Substitutions in a nanobody modelled against an EVE domain-containing protein

The target was an EVE domain-containing protein from Planctomycetota.

Target sequence: MATFLLKTEPGTFSYDDLVRDGRCTWDGVTNPAALQAIRSMKKGDEAMIYHTGDEKAVVGLAKVTRAAYEDPARPGLNDRGEPKFAVVDLSPLRAVKSPLTLADIKADKRFTAFALVKQGRLSVMPVPDALAKAIREKTGL

Starting nanobody, numbered sequentially along the chain: QLQLVESGGGLVQAGGSMRLSCAASRNIDLYFMGWHRQAPGKQRELVAKIRRDGPNYADSVKGRFTISRDNTKNTVYLQMNSLKVEDTAVYYCAAAEEIASPFYWGQGTQVTVSS

Here is the predicted structure of the unmutated complex.
Amino acid sequence: MATFLLKTEPGTFSYDDLVRDGRCTWDGVTNPAALQAIRSMKKGDEAMIYHTGDEKAVVGLAKVTRAAYEDPARPGLNDRGEPKFAVVDLSPLRAVKSPLTLADIKADKRFTAFALVKQGRLSVMPVPDALAKAIREKTGL
Amino acid sequence: QLQLVESGGGLVQAGGSMRLSCAASRNIDLYFMGWHRQAPGKQRELVAKIRRDGPNYADSVKGRFTISRDNTKNTVYLQMNSLKVEDTAVYYCAAAEEIASPFYWGQGTQVTVSS
Repeated sequence: MATFLLKTEPGTFSYDDLVRDGRCTWDGVTNPAALQAIRSMKKGDEAMIYHTGDEKAVVGLAKVTRAAYEDPARPGLNDRGEPKFAVVDLSPLRAVKSPLTLADIKADKRFTAFALVKQGRLSVMPVPDALAKAIREKTGL
Repeated sequence: QLQLVESGGGLVQAGGSMRLSCAASRNIDLYFMGWHRQAPGKQRELVAKIRRDGPNYADSVKGRFTISRDNTKNTVYLQMNSLKVEDTAVYYCAAAEEIASPFYWGQGTQVTVSS
């Protein structure tokens, strides 16, 4: 089981929207590094949902219910035979007991090299196991 | 660059209806589209958004407003029914390339609901 962090603007799609709907297809990603992270996801992996904008915080946990496939609206494979515009399906697991803000993460030396801190434009990233454990500890996940 | 131009605003009496349009300068098939509004002295707030899996609405407008889009015309609509004085605001069309991307914004269109 691997853990990923997925950014969303809550005005576009929030963790509350995911809970209300019971599921989503995480689509619309075009950034090559974020797409590569999506392609690496497997059914049963976990996704930490991070709200951008004013919140800037981890707010909830989701489960990957379907591994990467071609976006039906944007079909096609890349040169390696992988989905060019890859999507995954998610279902909600649980909200955090306490949000973990970007400021909280930056204040903790364990996260110095974490992509969330170092790559501000990256919207989907793997979370190393040690960091995933630290985030769960701090958030009550 | 994506350009968004709103139209259809104006003055309407409470209980009335109005349809706003947002014309995009290019194909919007892959964009997250939405309508936001800003009342005097208030922060801009989401009114409605539309993704491929369907529309979502702010609680204050559910059952009264309908968002739709026509990708062949690169246009997003907001049908506003049963208008209230509280719906008075500048309405902005918004678009994002990805879930986490910054929004492209239109210039806004004024909607004024008189009692």

All structures and effects described here came from computational prediction, and none was measured in the laboratory.

Step 1 made two substitutions in the nanobody's CDR2, K49V and R52E. In the starting design, which served as the reference, K49 formed a salt bridge with target D17, and R52 grazed target D27. The pair was computed to be unfavorable and was dropped. The variant could not be placed reliably on the target. Valine cannot form a salt bridge and glutamate might be repelled by D27, so either change could have been responsible.

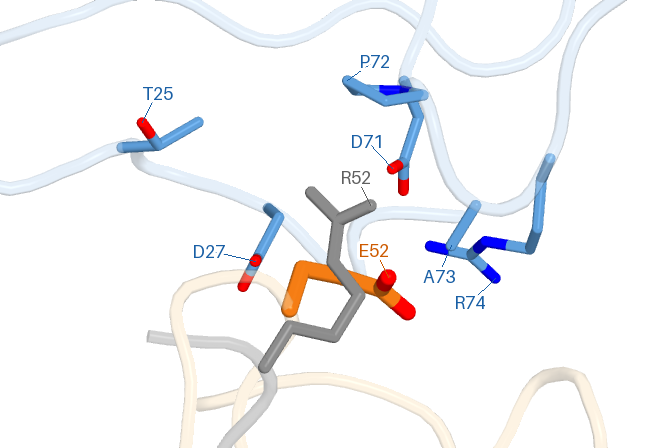
R52E near target T25, D27 and D71 to R74, with the old side chain in gray, the new one in orange and target residues in blue. In every panel, a dashed line is a polar contact in that particular model; the discussion ignores those that don't recur across predictions.

Step 2 introduced I99T and A100Y in CDR3. I99 lay against target T8 and W26, while A100 made only marginal contact with target K7, T8 and S123. Predicted stability was essentially unchanged, and the reference stayed. T99 kept the contact with T8 and formed a main-chain hydrogen bond with target E9 but no longer reached W26, while Y100 packed against K7 and S123. A loss at one position may have offset a gain at the other.

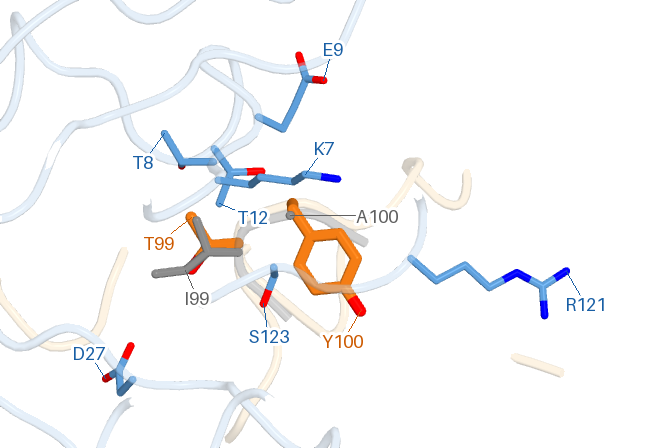
I99T and A100Y among target K7, T8, E9, T12 and S123.

Step 3 tested E98L alone, at a CDR3 glutamate that rested against target G28. It was predicted to destabilize the complex and was not kept. No dependable binding geometry emerged. Leucine is similar in size to glutamate but has neither its charge nor its hydrogen-bond acceptors, which suggested that this target loop suited a polar partner.

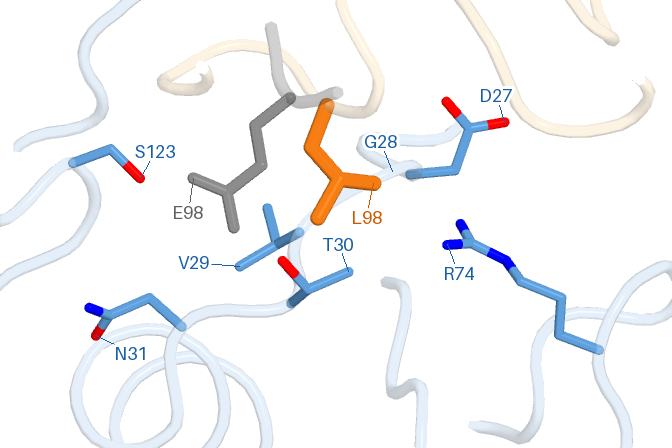
E98L superimposed on the reference pose, beside target D27 to N31.

Step 4 combined E98Y with A100Y, replacing the glutamate next to target G28 and the alanine at the edge of target K7, T8 and S123. The computed effect was unfavorable, and the reference was retained. The variant's position on the target was uncertain. Because A100Y had been tolerated alongside I99T, the bulky ring at position 98 was the likelier cause.

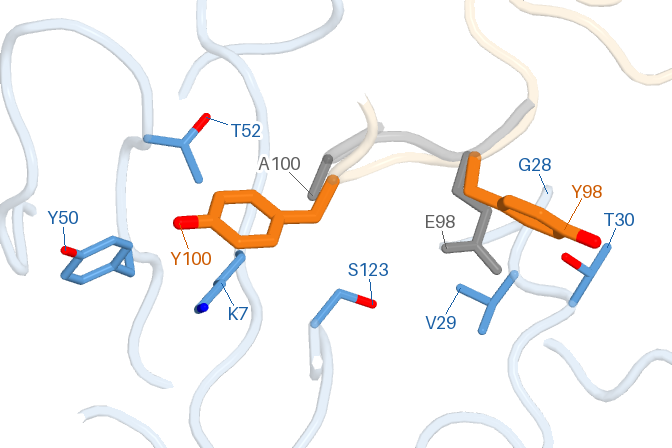
E98Y and A100Y superimposed on the reference pose, with target K7, G28 to T30, Y50, T52 and S123.

In step 5, K49S replaced the lysine paired with target D17, and E98T replaced the glutamate against target G28. Together they were predicted to destabilize the complex, so neither was adopted. The prediction did not settle on a trustworthy arrangement. Small hydroxyl-bearing residues apparently could not stand in for the two long, charged ones, although the cost could not be divided between them.

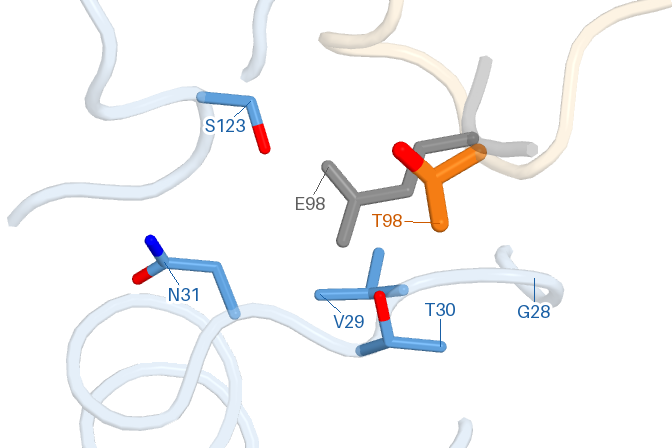
E98T superimposed on the reference pose, near target G28 to N31 and S123.

Step 6 made the single substitution R52G, removing the CDR2 side chain that brushed target D27. This was computed to be strongly favorable, and the variant became the reference. G52 had no persistent contact with the target, but nanobody I99 gained a main-chain hydrogen bond with target G28. The benefit therefore seemed indirect. Removing a bulky side chain, or giving the loop the flexibility of glycine, may have let CDR3 seat more closely.

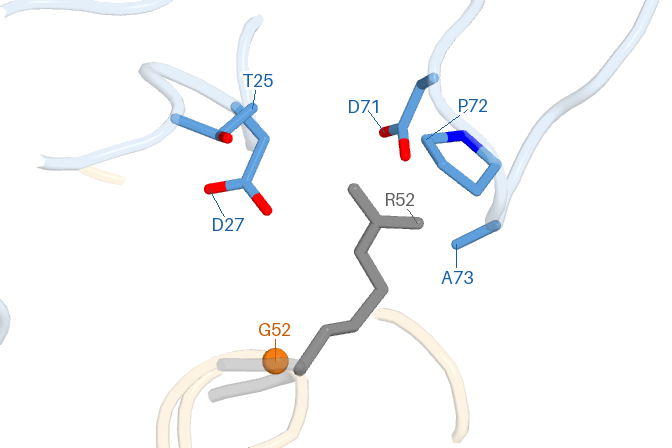
R52G near target T25, D27 and D71 to A73.

Step 7 introduced E98D and S101A in CDR3. In the new reference, E98 lay against target G28 and T30 and was hydrogen-bonded to both the backbone and the side chain of T30, while S101 scarcely reached target E9. The pair was computed to be roughly neutral and was not carried forward. D98 lost the packing but kept the hydrogen bonds, and A101 remained peripheral. A shorter carboxylate thus appeared sufficient to engage T30.

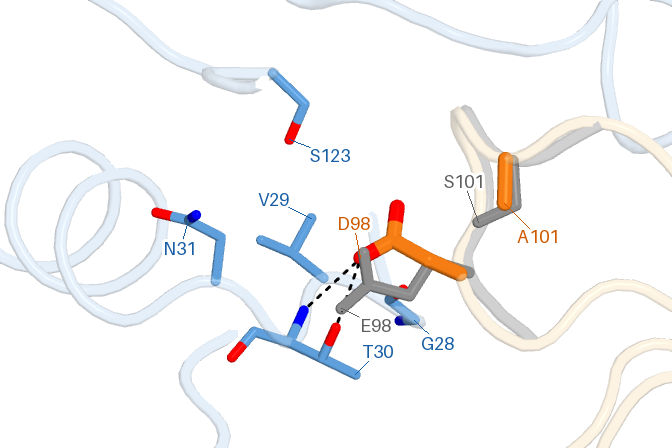
E98D and S101A with target G28 to N31 and S123.

Step 8 applied R51Y and G54R in CDR2. R51 had packed against target F13, hydrogen-bonded to the backbone of target T25 and formed a salt bridge with target D27, whereas G54 had no consistent partner. The substitutions were predicted to stabilize the complex, and both entered the reference. Y51 lay against target D27, G28, D71 and A73, with hydrogen bonds to D71 and the G28 backbone, and R54 took over the salt bridge to D27. Nanobody E98 gained a hydrogen bond to the backbone of target N31, while nanobody K49 and I99 lost packing against target T12 and F13, respectively. Relocating the arginine may have preserved the charge pair while freeing position 51 for other contacts, but neither substitution was tested alone in this step.

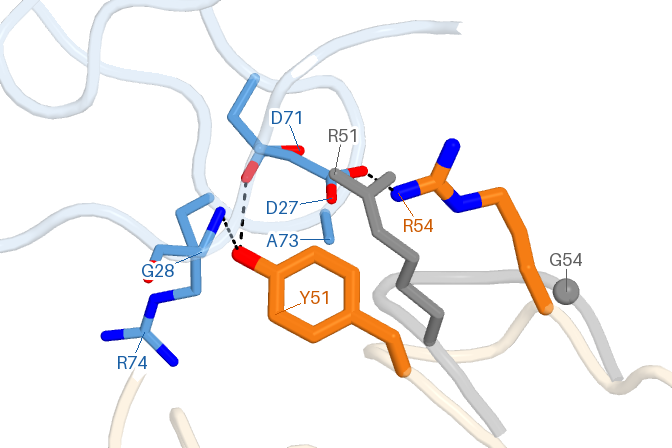
R51Y and G54R with target D27, G28, D71, A73 and R74, the earlier nanobody superimposed on the new pose.

Step 9 tested F103N, at a CDR3 phenylalanine whose ring covered target E9, G11 and T12. The result was computed to be strongly unfavorable, and F103 was kept. No credible bound structure was obtained. A flat aromatic ring can lie closely over the backbone exposed at a glycine, and the small, polar asparagine probably could not supply that surface.

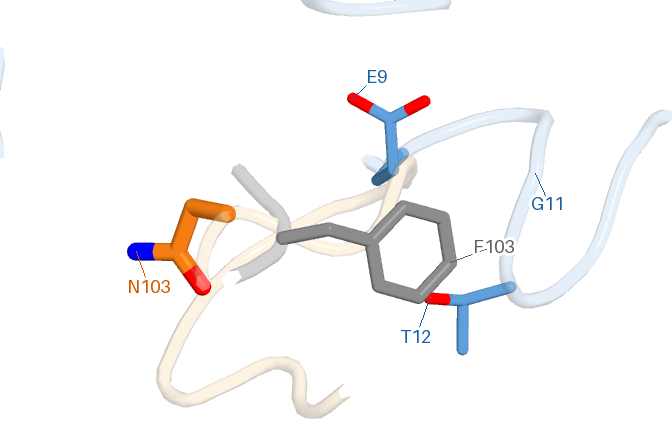
F103N superimposed on the reference pose, over target E9, G11 and T12.

Step 10 restored the original arginine through Y51R, removing the tyrosine that contacted target D27, G28, D71 and A73. The reversion was predicted to destabilize the complex and was discarded. The nanobody shifted, leaving R51 only glancing contact with target F13. Nanobody L30 and F32 lost their packing against target R74 and G28, and nanobody K49 traded its hydrogen bond to the backbone of target T12 for one to that of P10. Nanobody E97 gained a salt bridge with target R74, but E98 came close to the similarly charged target D27. With R54 present, a second nearby arginine may have competed for D27. The comparison also indicated that the residue at position 51 mattered to the result of step 8.

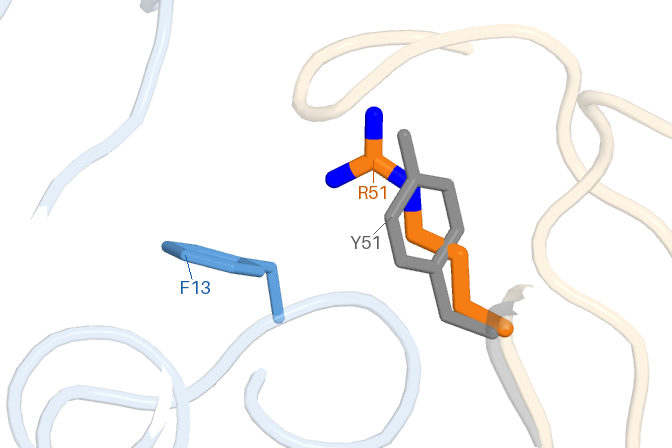
Y51R beside target F13, the earlier nanobody superimposed on the new pose.

Step 11 paired L30F in CDR1 with Y51N. L30 had touched target R74, and Y51 had spanned target D27, G28, D71 and A73. This combination was computed to be favorable and became the reference. F30 packed against both A73 and R74, while N51 exchanged the tyrosine's contacts for a hydrogen bond to the backbone of target T12. Nanobody K49 and I99 regained their packing against target T12 and F13, although F103 lost its contact with T12. The larger ring at position 30 may have held the A73 and R74 loop while the compact amide allowed a closer fit near T12.

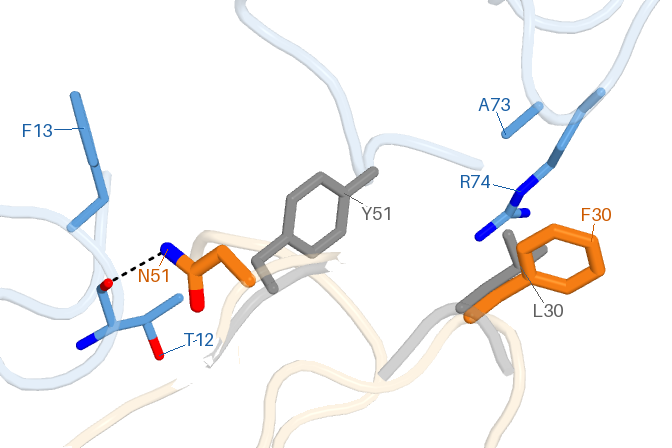
Y51N and L30F with target T12, F13, A73 and R74, the earlier nanobody superimposed on the new pose.

Step 12 introduced N51Q and E98I. N51 was bonded to the backbone of target T12, and E98 rested on target T30, with hydrogen bonds to its side chain and to the backbone of T30 and N31. The pair was predicted to destabilize the complex severely and was rejected. The variant had no well-defined placement. Isoleucine cannot make the carboxylate's hydrogen bonds, in keeping with the E98L result, though the longer amide at position 51 may also have contributed.

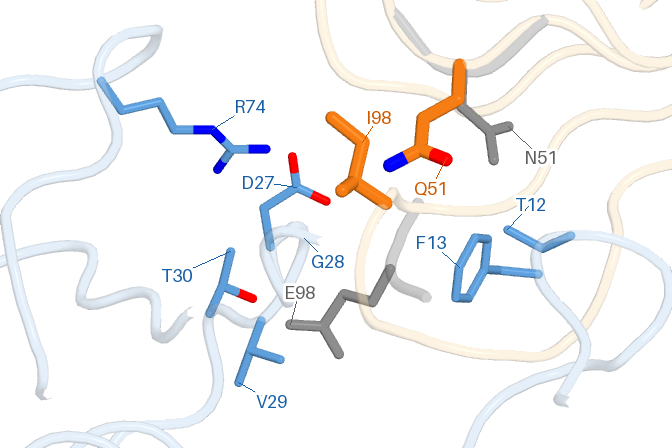
E98I and N51Q superimposed on the reference pose, with target T12, F13, D27 to T30 and R74.

Step 13 repeated E98D and S101A on the current reference, where E98 engaged target T30 and N31 and S101 lightly touched target E9. The computed effect was negligible, so the reference stood. D98 kept the hydrogen bonds to T30 but lost the packing there and the bond to N31. A101 stayed marginal, and nanobody I99 gained packing against target G28. As in step 7, the acidic group seemed to matter more than its reach.

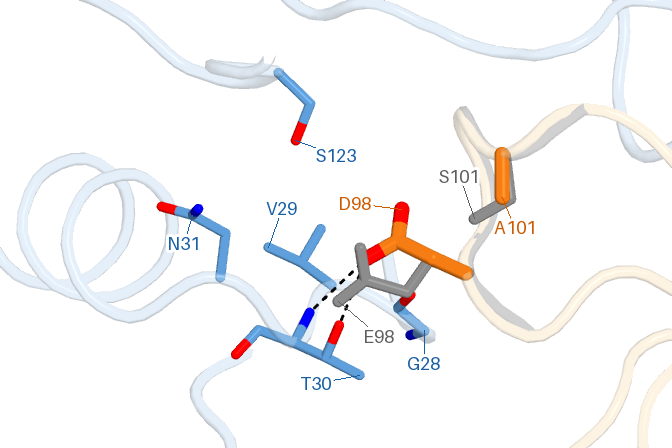
E98D and S101A beside target G28 to N31 and S123.

Step 14 combined the reversion F30L with N56V in CDR2. F30 lay against target A73 and R74, and N56 sat at the fringe of the target helix bearing D17 and R20. These changes were computed to be unfavorable and were not retained. L30 reached only R74, and V56 packed against R20. Nanobody I99 gained a backbone hydrogen bond to target T8, but nanobody E98 lost its bond to target N31, and nanobody R54 approached the positively charged target R23. The reduced coverage was consistent with a preference for phenylalanine at position 30, although an effect of N56V could not be excluded.

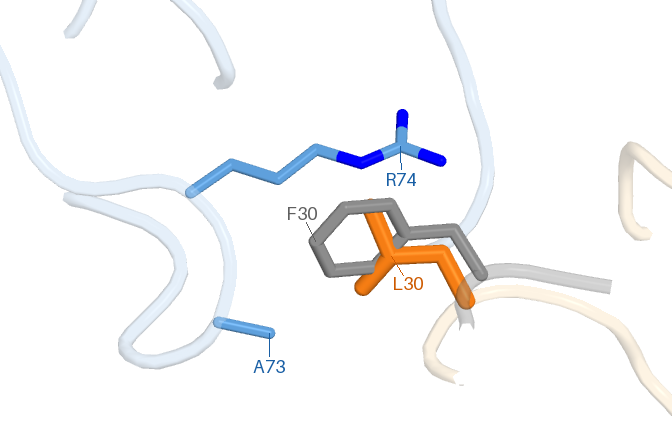
F30L against target A73 and R74.

Step 15 made N56E and E98T, changing the asparagine that skimmed target D17 and R20 and the glutamate bonded to target T30 and N31. A large destabilization of the complex was predicted, and the reference was unchanged. The nanobody moved, and E56 formed a salt bridge with R20 while lying near the negative charge of D17. T98 packed against target D27 and G28 without the former hydrogen bonds. Nanobody F30 left target A73 and R74, F32 slid from target G28 to F13, and K49 picked up contacts with target P10 and G11. Loss of the carboxylate at position 98 plausibly loosened the arrangement, and repulsion at position 56 may have added to the cost.

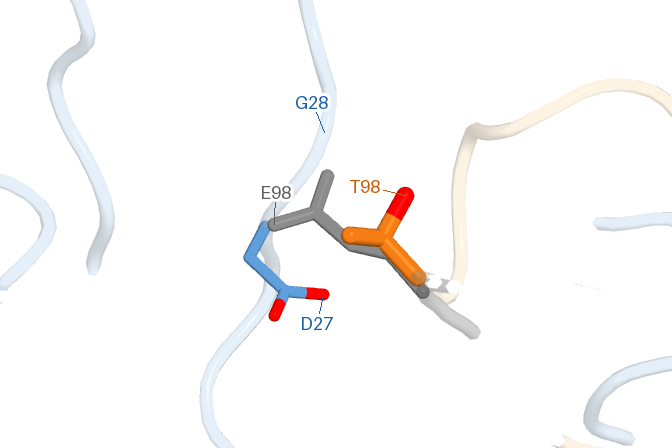
E98T near target D27 and G28, the earlier nanobody superimposed on the new pose.

The best design overall was that of step 11, which carried L30F, R51N, R52G and G54R relative to the start. It was computed to be far more favorable than the starting nanobody, and its interface was predicted with confidence.

Final sequence: QLQLVESGGGLVQAGGSMRLSCAASRNIDFYFMGWHRQAPGKQRELVAKINGDRPNYADSVKGRFTISRDNTKNTVYLQMNSLKVEDTAVYYCAAAEEIASPFYWGQGTQVTVSS

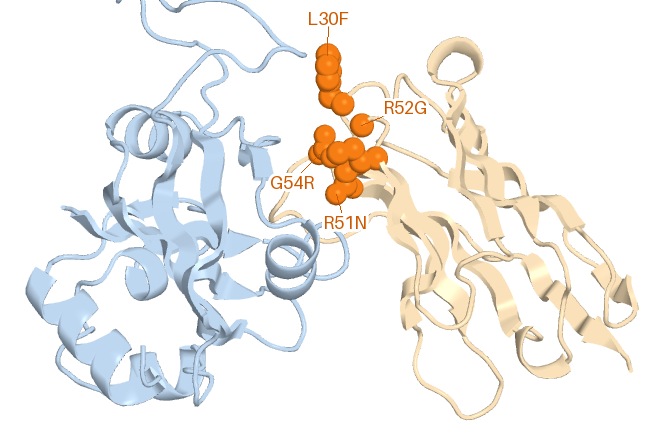
The whole final complex, with the target in pale blue, the nanobody in pale orange and the side chains that differ from the start as orange spheres.

Taken together, the predictions favored a binder that met the target's loops with hydrogen bonds to their backbone and with close nonpolar packing. CDR3 carried much of the interface. They favored a carboxylate, either glutamate or aspartate, at position 98 facing target T30, and phenylalanine at position 103 over target E9 and G11. Nanobody I99 packed against target T8, F13 and W26 and paired its backbone with target E9 and G28, while A100 touched target K7, although threonine and tyrosine had been tolerated together at these two positions. In CDR1, the preferred design placed aromatic F30 on target A73 and R74, and F32 on target T12 and G28.

In CDR2, the predictions favored glycine over arginine at position 52, and the best design retained K49 opposite target D17. Position 51 did better with an uncharged hydrogen-bonding residue, tyrosine or, together with F30, asparagine. The contribution of R54 remained uncertain, since its salt bridge was not among the final contacts. The changes to avoid, on these predictions, were a non-acidic residue at position 98, a small polar replacement for F103, and arginine at position 51 alongside R54. Variants lacking K49 or N56 were also disfavored, though each carried a second substitution.